Interviewer: The target is a putative partitioning-associated protein from Gammaproteobacteria.

Target sequence: MITDIDSIGIVTPVAFKEMLATGNVESASIQVSEKGLIIVLQLGASTRILGRSRGGARCFHSVDGAASVLLQHGIYQFNVDVEGWLPRTLTRNKGRSLLGKASDDL

Starting minibinder: SELEEKIKKLEALAEKILADPNPSKAKYDEAEDLYDEIVSYFFEDFDFEGVKLSDEDFKLRQKVRELYYDGEPSAEEIATNARFFLRILRAQ

Structure prediction before any mutation:
């Protein structure tokens, strides 16, 4: 789990697409942070977190959500390192309704 | 419902951003994060088979998907999409 997300640089969506287009995305992984799931990218010699144009890391609420972004951008092979993450399928069944999820923060 | 309350909160956040001449990055971050959570629910867990979409709502669903992949909705888009999600939730 990444516990110091702010110490790792981000890549904006535009810069990410440019790095993809030039063949500079070496690998990708989905990892757990204190704020949620994140996409970690090896961009040449540097490690970056997929972020937002306004700054900060983009956090995902499911492995499928993060994976779908990678798949849509043509990245079909990536690692998933989600020790300690509780996926929605394991937590959703505890309440069986959306009403029972009031305290589940994003 | 909790989901309905989250969507209403999202709409309110977006409207506050639109009304603010100098909205803070923190308020945008809060709105975008909540938006992504709600979108992930509707594209991963919600059963659209029981909901008939108007042509306008079908196009809006497609745009919501595009914004999720490319990741930068405006506050106006967030508000519009929050209203869309409320319509969908209430139609089932």
């Amino acid at each position: 789990m990444i516990t110091d997300i702010d110490s790792i640089g981000i890549v904006t969506p535009v810069a990410f697409k440019e790095m993809l287009a030039t063949g500079n995305v070496e690998s990708a992984s989905i990892q757990v942070s204190e704020k949620g799931l994140i996409i970690v990218l090896q961009l040449g010699a540097s490690t970056r977190i997929l972020g937002r144009s306004r700054g900060g890391a983009r956090c995902f609420h499911s492995v499928d959500g993060a994976a779908s972004v990678l798949l849509q951008h043509g990245i079909y092979q990536f690692n998933v390192d989600v020790e300690g993450w509780l996926p929605r399928t394991l937590t959703r069944n505890k309440g069986r309704s959306l009403l029972g999820k009031a305290s589940d923060d994003l | 419902s909790e989901l309905e309350e989250k969507i209403k909160k999202l709409e309110a956040l977006a409207e506050k951003i639109l009304a603010d001449p100098n909205p803070s990055k923190a308020k945008y971050d809060e709105a975008e994060d909540l938006y992504d959570e709600i979108v992930s629910y509707f594209f991963e867990d919600f059963d659209f088979e029981g909901v008939k979409l108007s042509d306008e709502d079908f196009k809006l669903r497609q745009k919501v998907r595009e914004l999720y992949y490319d990741g930068e909705p405006s506050a106006e888009e967030i508000a519009t999409n929050a209203r869309f999600f409320l319509r969908i939730l209430r139609a089932q």

Designer: Every structure and outcome here is computed, and nothing is measured.

Interviewer: How does E to A at binder position 32 change binding?

Designer: It erodes predicted binding. E32, in helix 2, forms salt bridges with the target's R52 and R54. Alanine touches R54 but offers no charge. The binder shifts, and new salt bridges from its D33 and D36 to R54 apparently don't compensate.

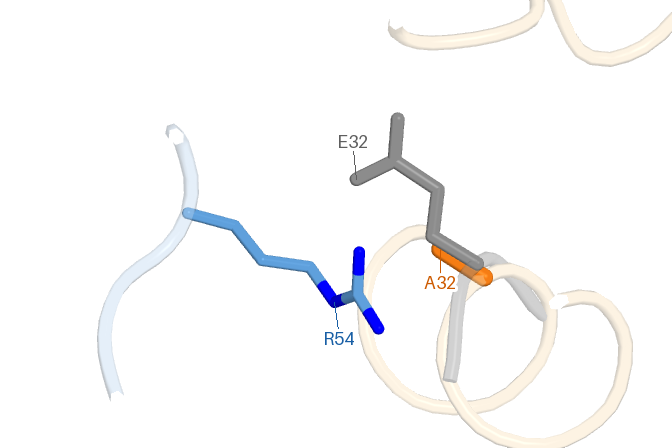
E to A at position 32 (old side chain gray, new orange), with target R54 in blue. Throughout, dashed lines are the polar contacts of just the one model drawn; a bond that most other predictions lack is treated as absent in the text.

Interviewer: With D to Y at position 36 and Y to Q at 69, does the binder hold on differently?

Designer: Yes, its predicted hold is far weaker. D36 pairs with target R52 and R58, while Y69, in helix 3, rests against target S68, V69 and Q72. The variant has no reliable placement, and neither replacement can be blamed individually.

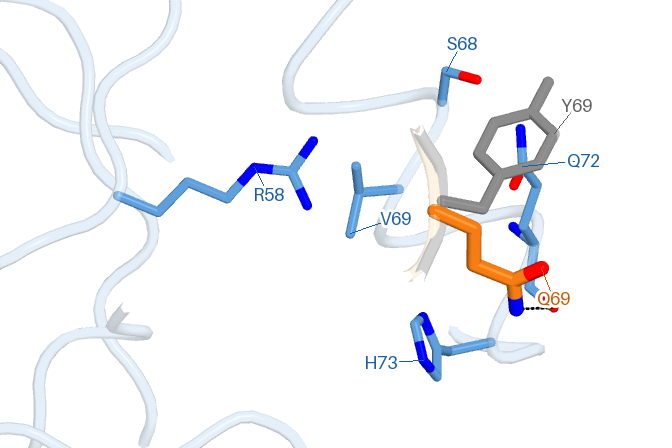
Y to Q at position 69, with target R58, S68, V69, Q72 and H73.

Interviewer: Is binding enhanced by E to Q at position 66?

Designer: Yes, in the prediction, so this becomes the parent. Neither side chain at this helix 3 position makes steady target contact. The binder's E72 gains a salt bridge to target K17 while other contacts lapse, so any benefit seems indirect.

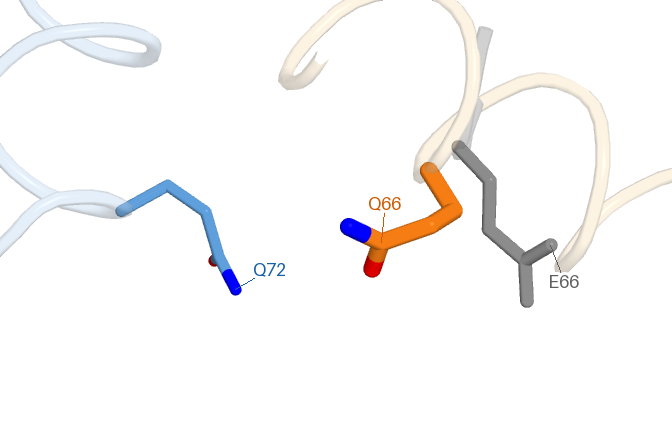
E to Q at position 66, with target Q72.

Interviewer: Would ordering D to E at position 33 give me a better binder?

Designer: No, a far worse one is predicted. Both acids only graze target R52 and H61. The binder's E72 loses its bridge to K17, but the contacts don't explain so large a drop.

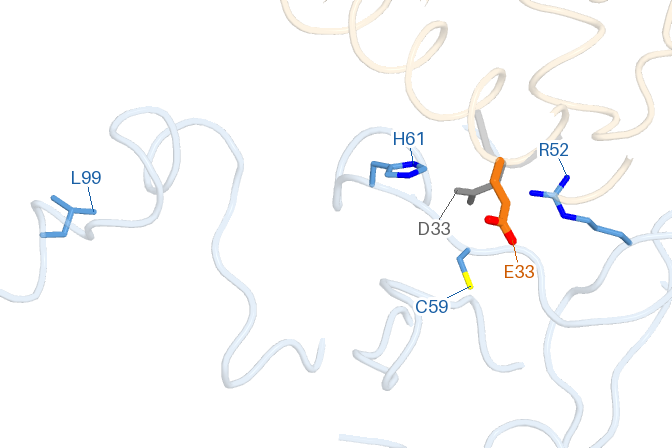
D to E at position 33, with target R52, C59 and H61.

Interviewer: What does E to G at position 44 do?

Designer: It sharply erodes modelled binding. E44, in helix 2, hydrogen-bonds to target S62 and the G65 backbone and pairs with R88. Glycine loses all this, which probably outweighs any relief from repulsion by target D64.

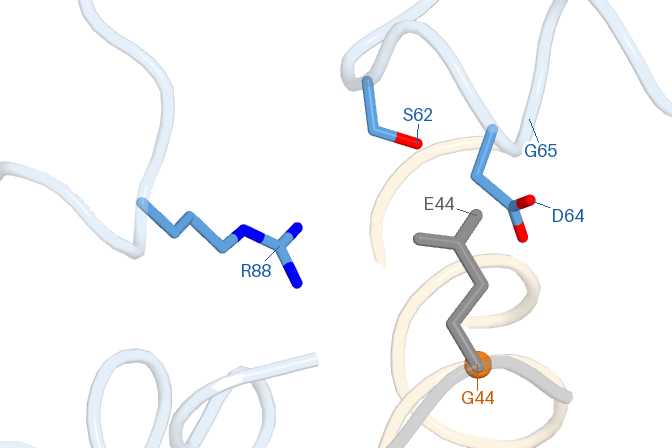
E to G at position 44, with target S62, D64, G65 and R88.

Interviewer: Does D to N at position 70 alter the hold?

Designer: Yes, it is expected to weaken. D70, in helix 3, forms a salt bridge with target K17. Neutral asparagine only brushes that lysine, and the binder's E72 lets go too, suggesting the charge matters.

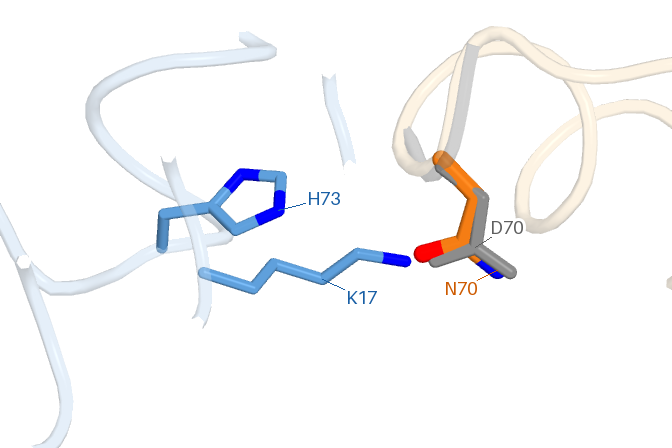
D to N at position 70, with target K17 and H73.

Interviewer: Do S to W at position 40 and Y to L at 69 enhance binding?

Designer: No, predicted binding is greatly diminished. Tryptophan trades serine's hydrogen bond to target R88 for contact with S62, while leucine still meets S68 and Q72. The binder shifts and its D45 loses R88. Either replacement could be responsible.

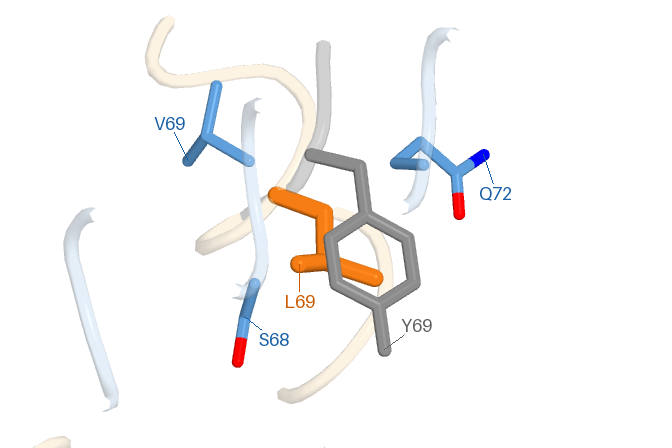
Y to L at position 69, with target S68, V69 and Q72.

Interviewer: Would Y to W at position 28 make a better binder?

Designer: No, a worse one, as modelled. Both rings lie against target R54 from helix 2. The binder's E72 loses K17, but the local contacts offer no explanation.

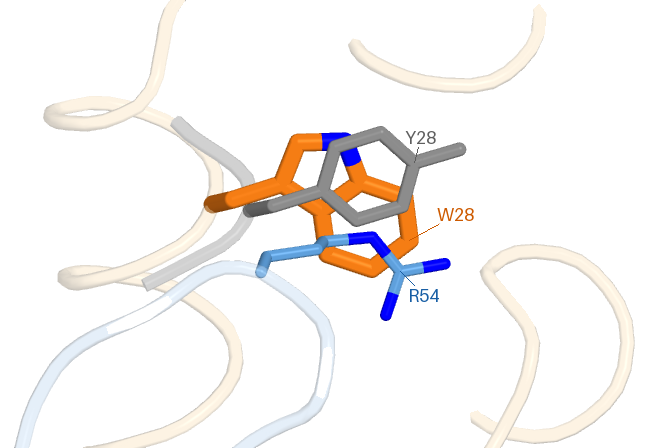
Y to W at position 28, with target R54.

Interviewer: How do L to F at position 3 and D to Q at 33 affect binding?

Designer: They erode it in the prediction. Position 3, in helix 1, makes no steady contact either way, and glutamine, like aspartate, only skims target R52 and H61. The binder shifts, but the cause is unclear.

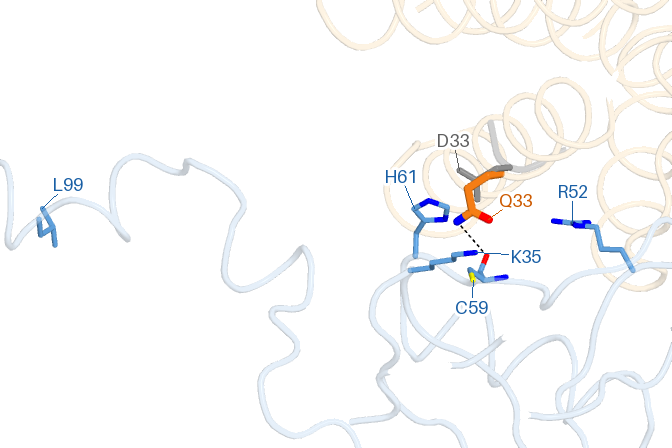
D to Q at position 33, with target R52, C59 and H61.

Interviewer: If we swap in S to E at position 40, does the hold change?

Designer: Yes, it is predicted to hold on better, making this the parent. In place of serine's bond to target R88, glutamate hydrogen-bonds to the H61 side chain and the backbone of H61 and S62. Its reach and carboxylate probably suit this loop. The binder's D45 also gains a salt bridge to target R92.

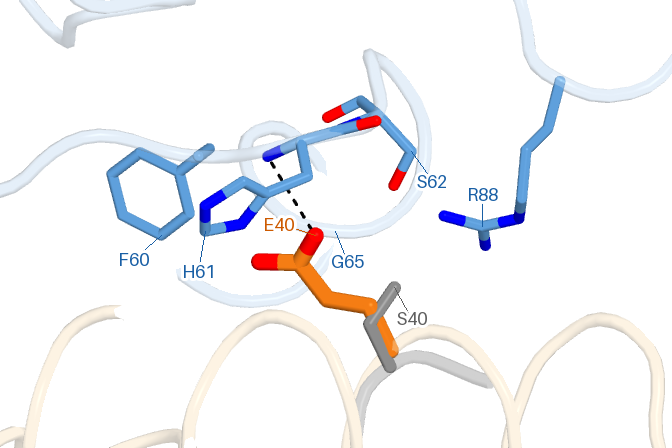
S to E at position 40, with target H61, S62 and R88.

Interviewer: Is binding enhanced by E to G at position 40?

Designer: No, computed binding falls steeply. Glycine loses glutamate's hydrogen bonds and its packing against target H61, supporting the idea that this side chain anchors helix 2.

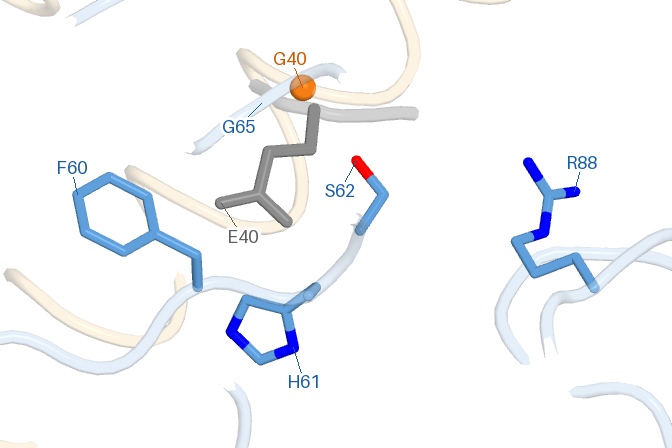
E to G at position 40, with target H61 and S62.

Interviewer: Would E to L at position 32 be a better order?

Designer: No, it is predicted to be far worse. Leucine still lies against target R52 but cannot form salt bridges with it or R54. Since alanine also fares poorly, charge seems to matter more than bulk.

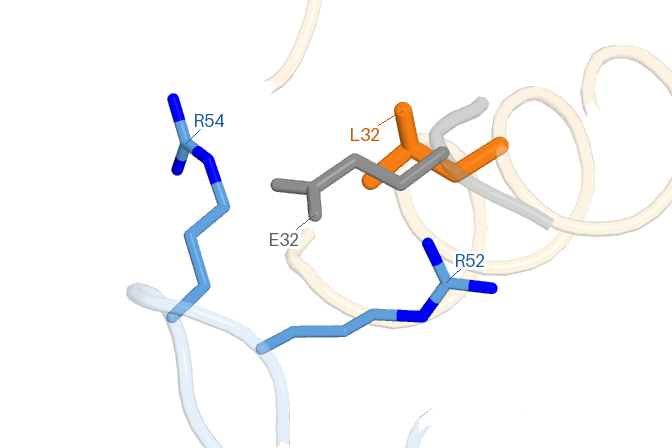
E to L at position 32, with target R52 and R54.

Interviewer: What do Y to W at position 28 and E to D at 72 do together?

Designer: They boost predicted binding, and both enter the parent. W28 keeps the contact with target R54. In the binder's loop, the shorter D72 gives up target K17 but nestles against S53, adding a backbone hydrogen bond. Tryptophan alone hurt an earlier parent, which points toward D72, though that replacement is never tried alone.

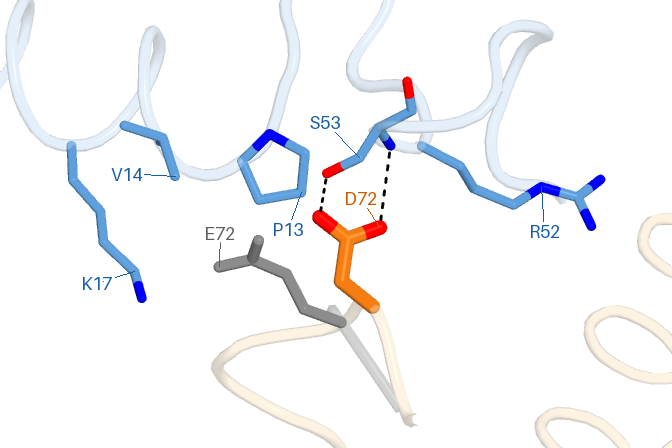
E to D at position 72, with target P13, K17 and S53.

Interviewer: Does G to A at position 71 change the hold?

Designer: Yes, the modelled hold loosens. Glycine hardly reaches target R58, whereas alanine presses against it. The neighboring D72 loses target P13 and its bond to the S53 backbone, so the loop may need glycine's flexibility.

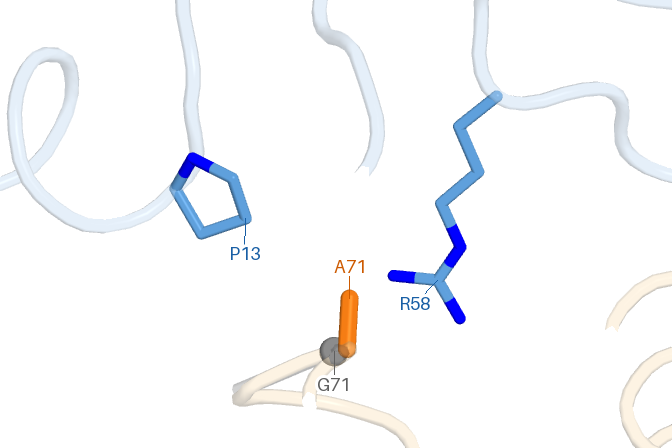
G to A at position 71, with target P13 and R58.

Interviewer: Does E to N at position 40 enhance binding?

Designer: No, it is diminished in the model. Shorter, neutral asparagine still touches target H61 but exchanges glutamate's hydrogen bonds for a bond to the C59 backbone. The binder's E44 also loses target G65 and R88. Polarity alone seems insufficient.

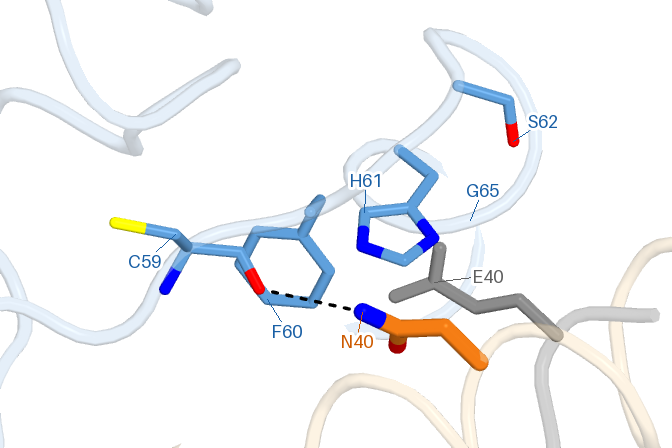
E to N at position 40, with target C59, H61 and S62.

Interviewer: Would I to M at position 88 give me a better binder?

Designer: No, a roughly equivalent one is predicted, so the parent stays. Neither side chain at this helix 4 position makes steady target contact.

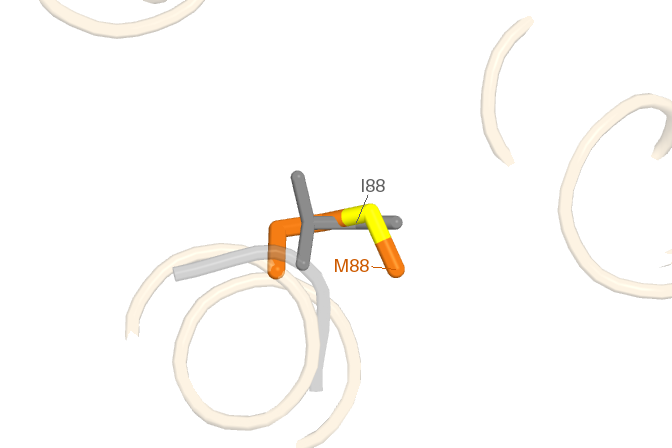
I to M at position 88, with no target residue close enough to draw.

Interviewer: Which design is best overall?

Designer: The one with S to E at 40, E to Q at 66, Y to W at 28 and E to D at 72, predicted to bind far better than the start.

Final sequence: SELEEKIKKLEALAEKILADPNPSKAKWDEAEDLYDEIVEYFFEDFDFEGVKLSDEDFKLRQKVRQLYYDGDPSAEEIATNARFFLRILRAQ

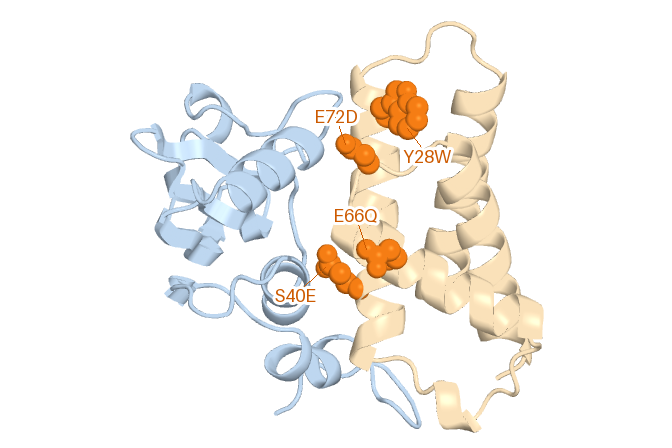
The final complex, target pale blue and binder pale orange, with changed side chains as orange spheres.

Interviewer: What does this target want from a binder?

Designer: The predictions favor well-placed acids: binder E32 facing target R52, E40 at the H61 and S62 loop, E44 reaching S62, G65 and R88, and D70 at K17. They also favor Q66, and D72 beside target S53 in combination with W28 against R54.

Binder D36 and D45 pair with target R58 and R88, while Y68 and Y69 supply aromatic packing along the target helix spanning G65 to Q72, though none is tested alone.

The modelled results argue against neutralizing the acids at 32, 40, 44 or 70, lengthening D33, or adding a side chain at G71.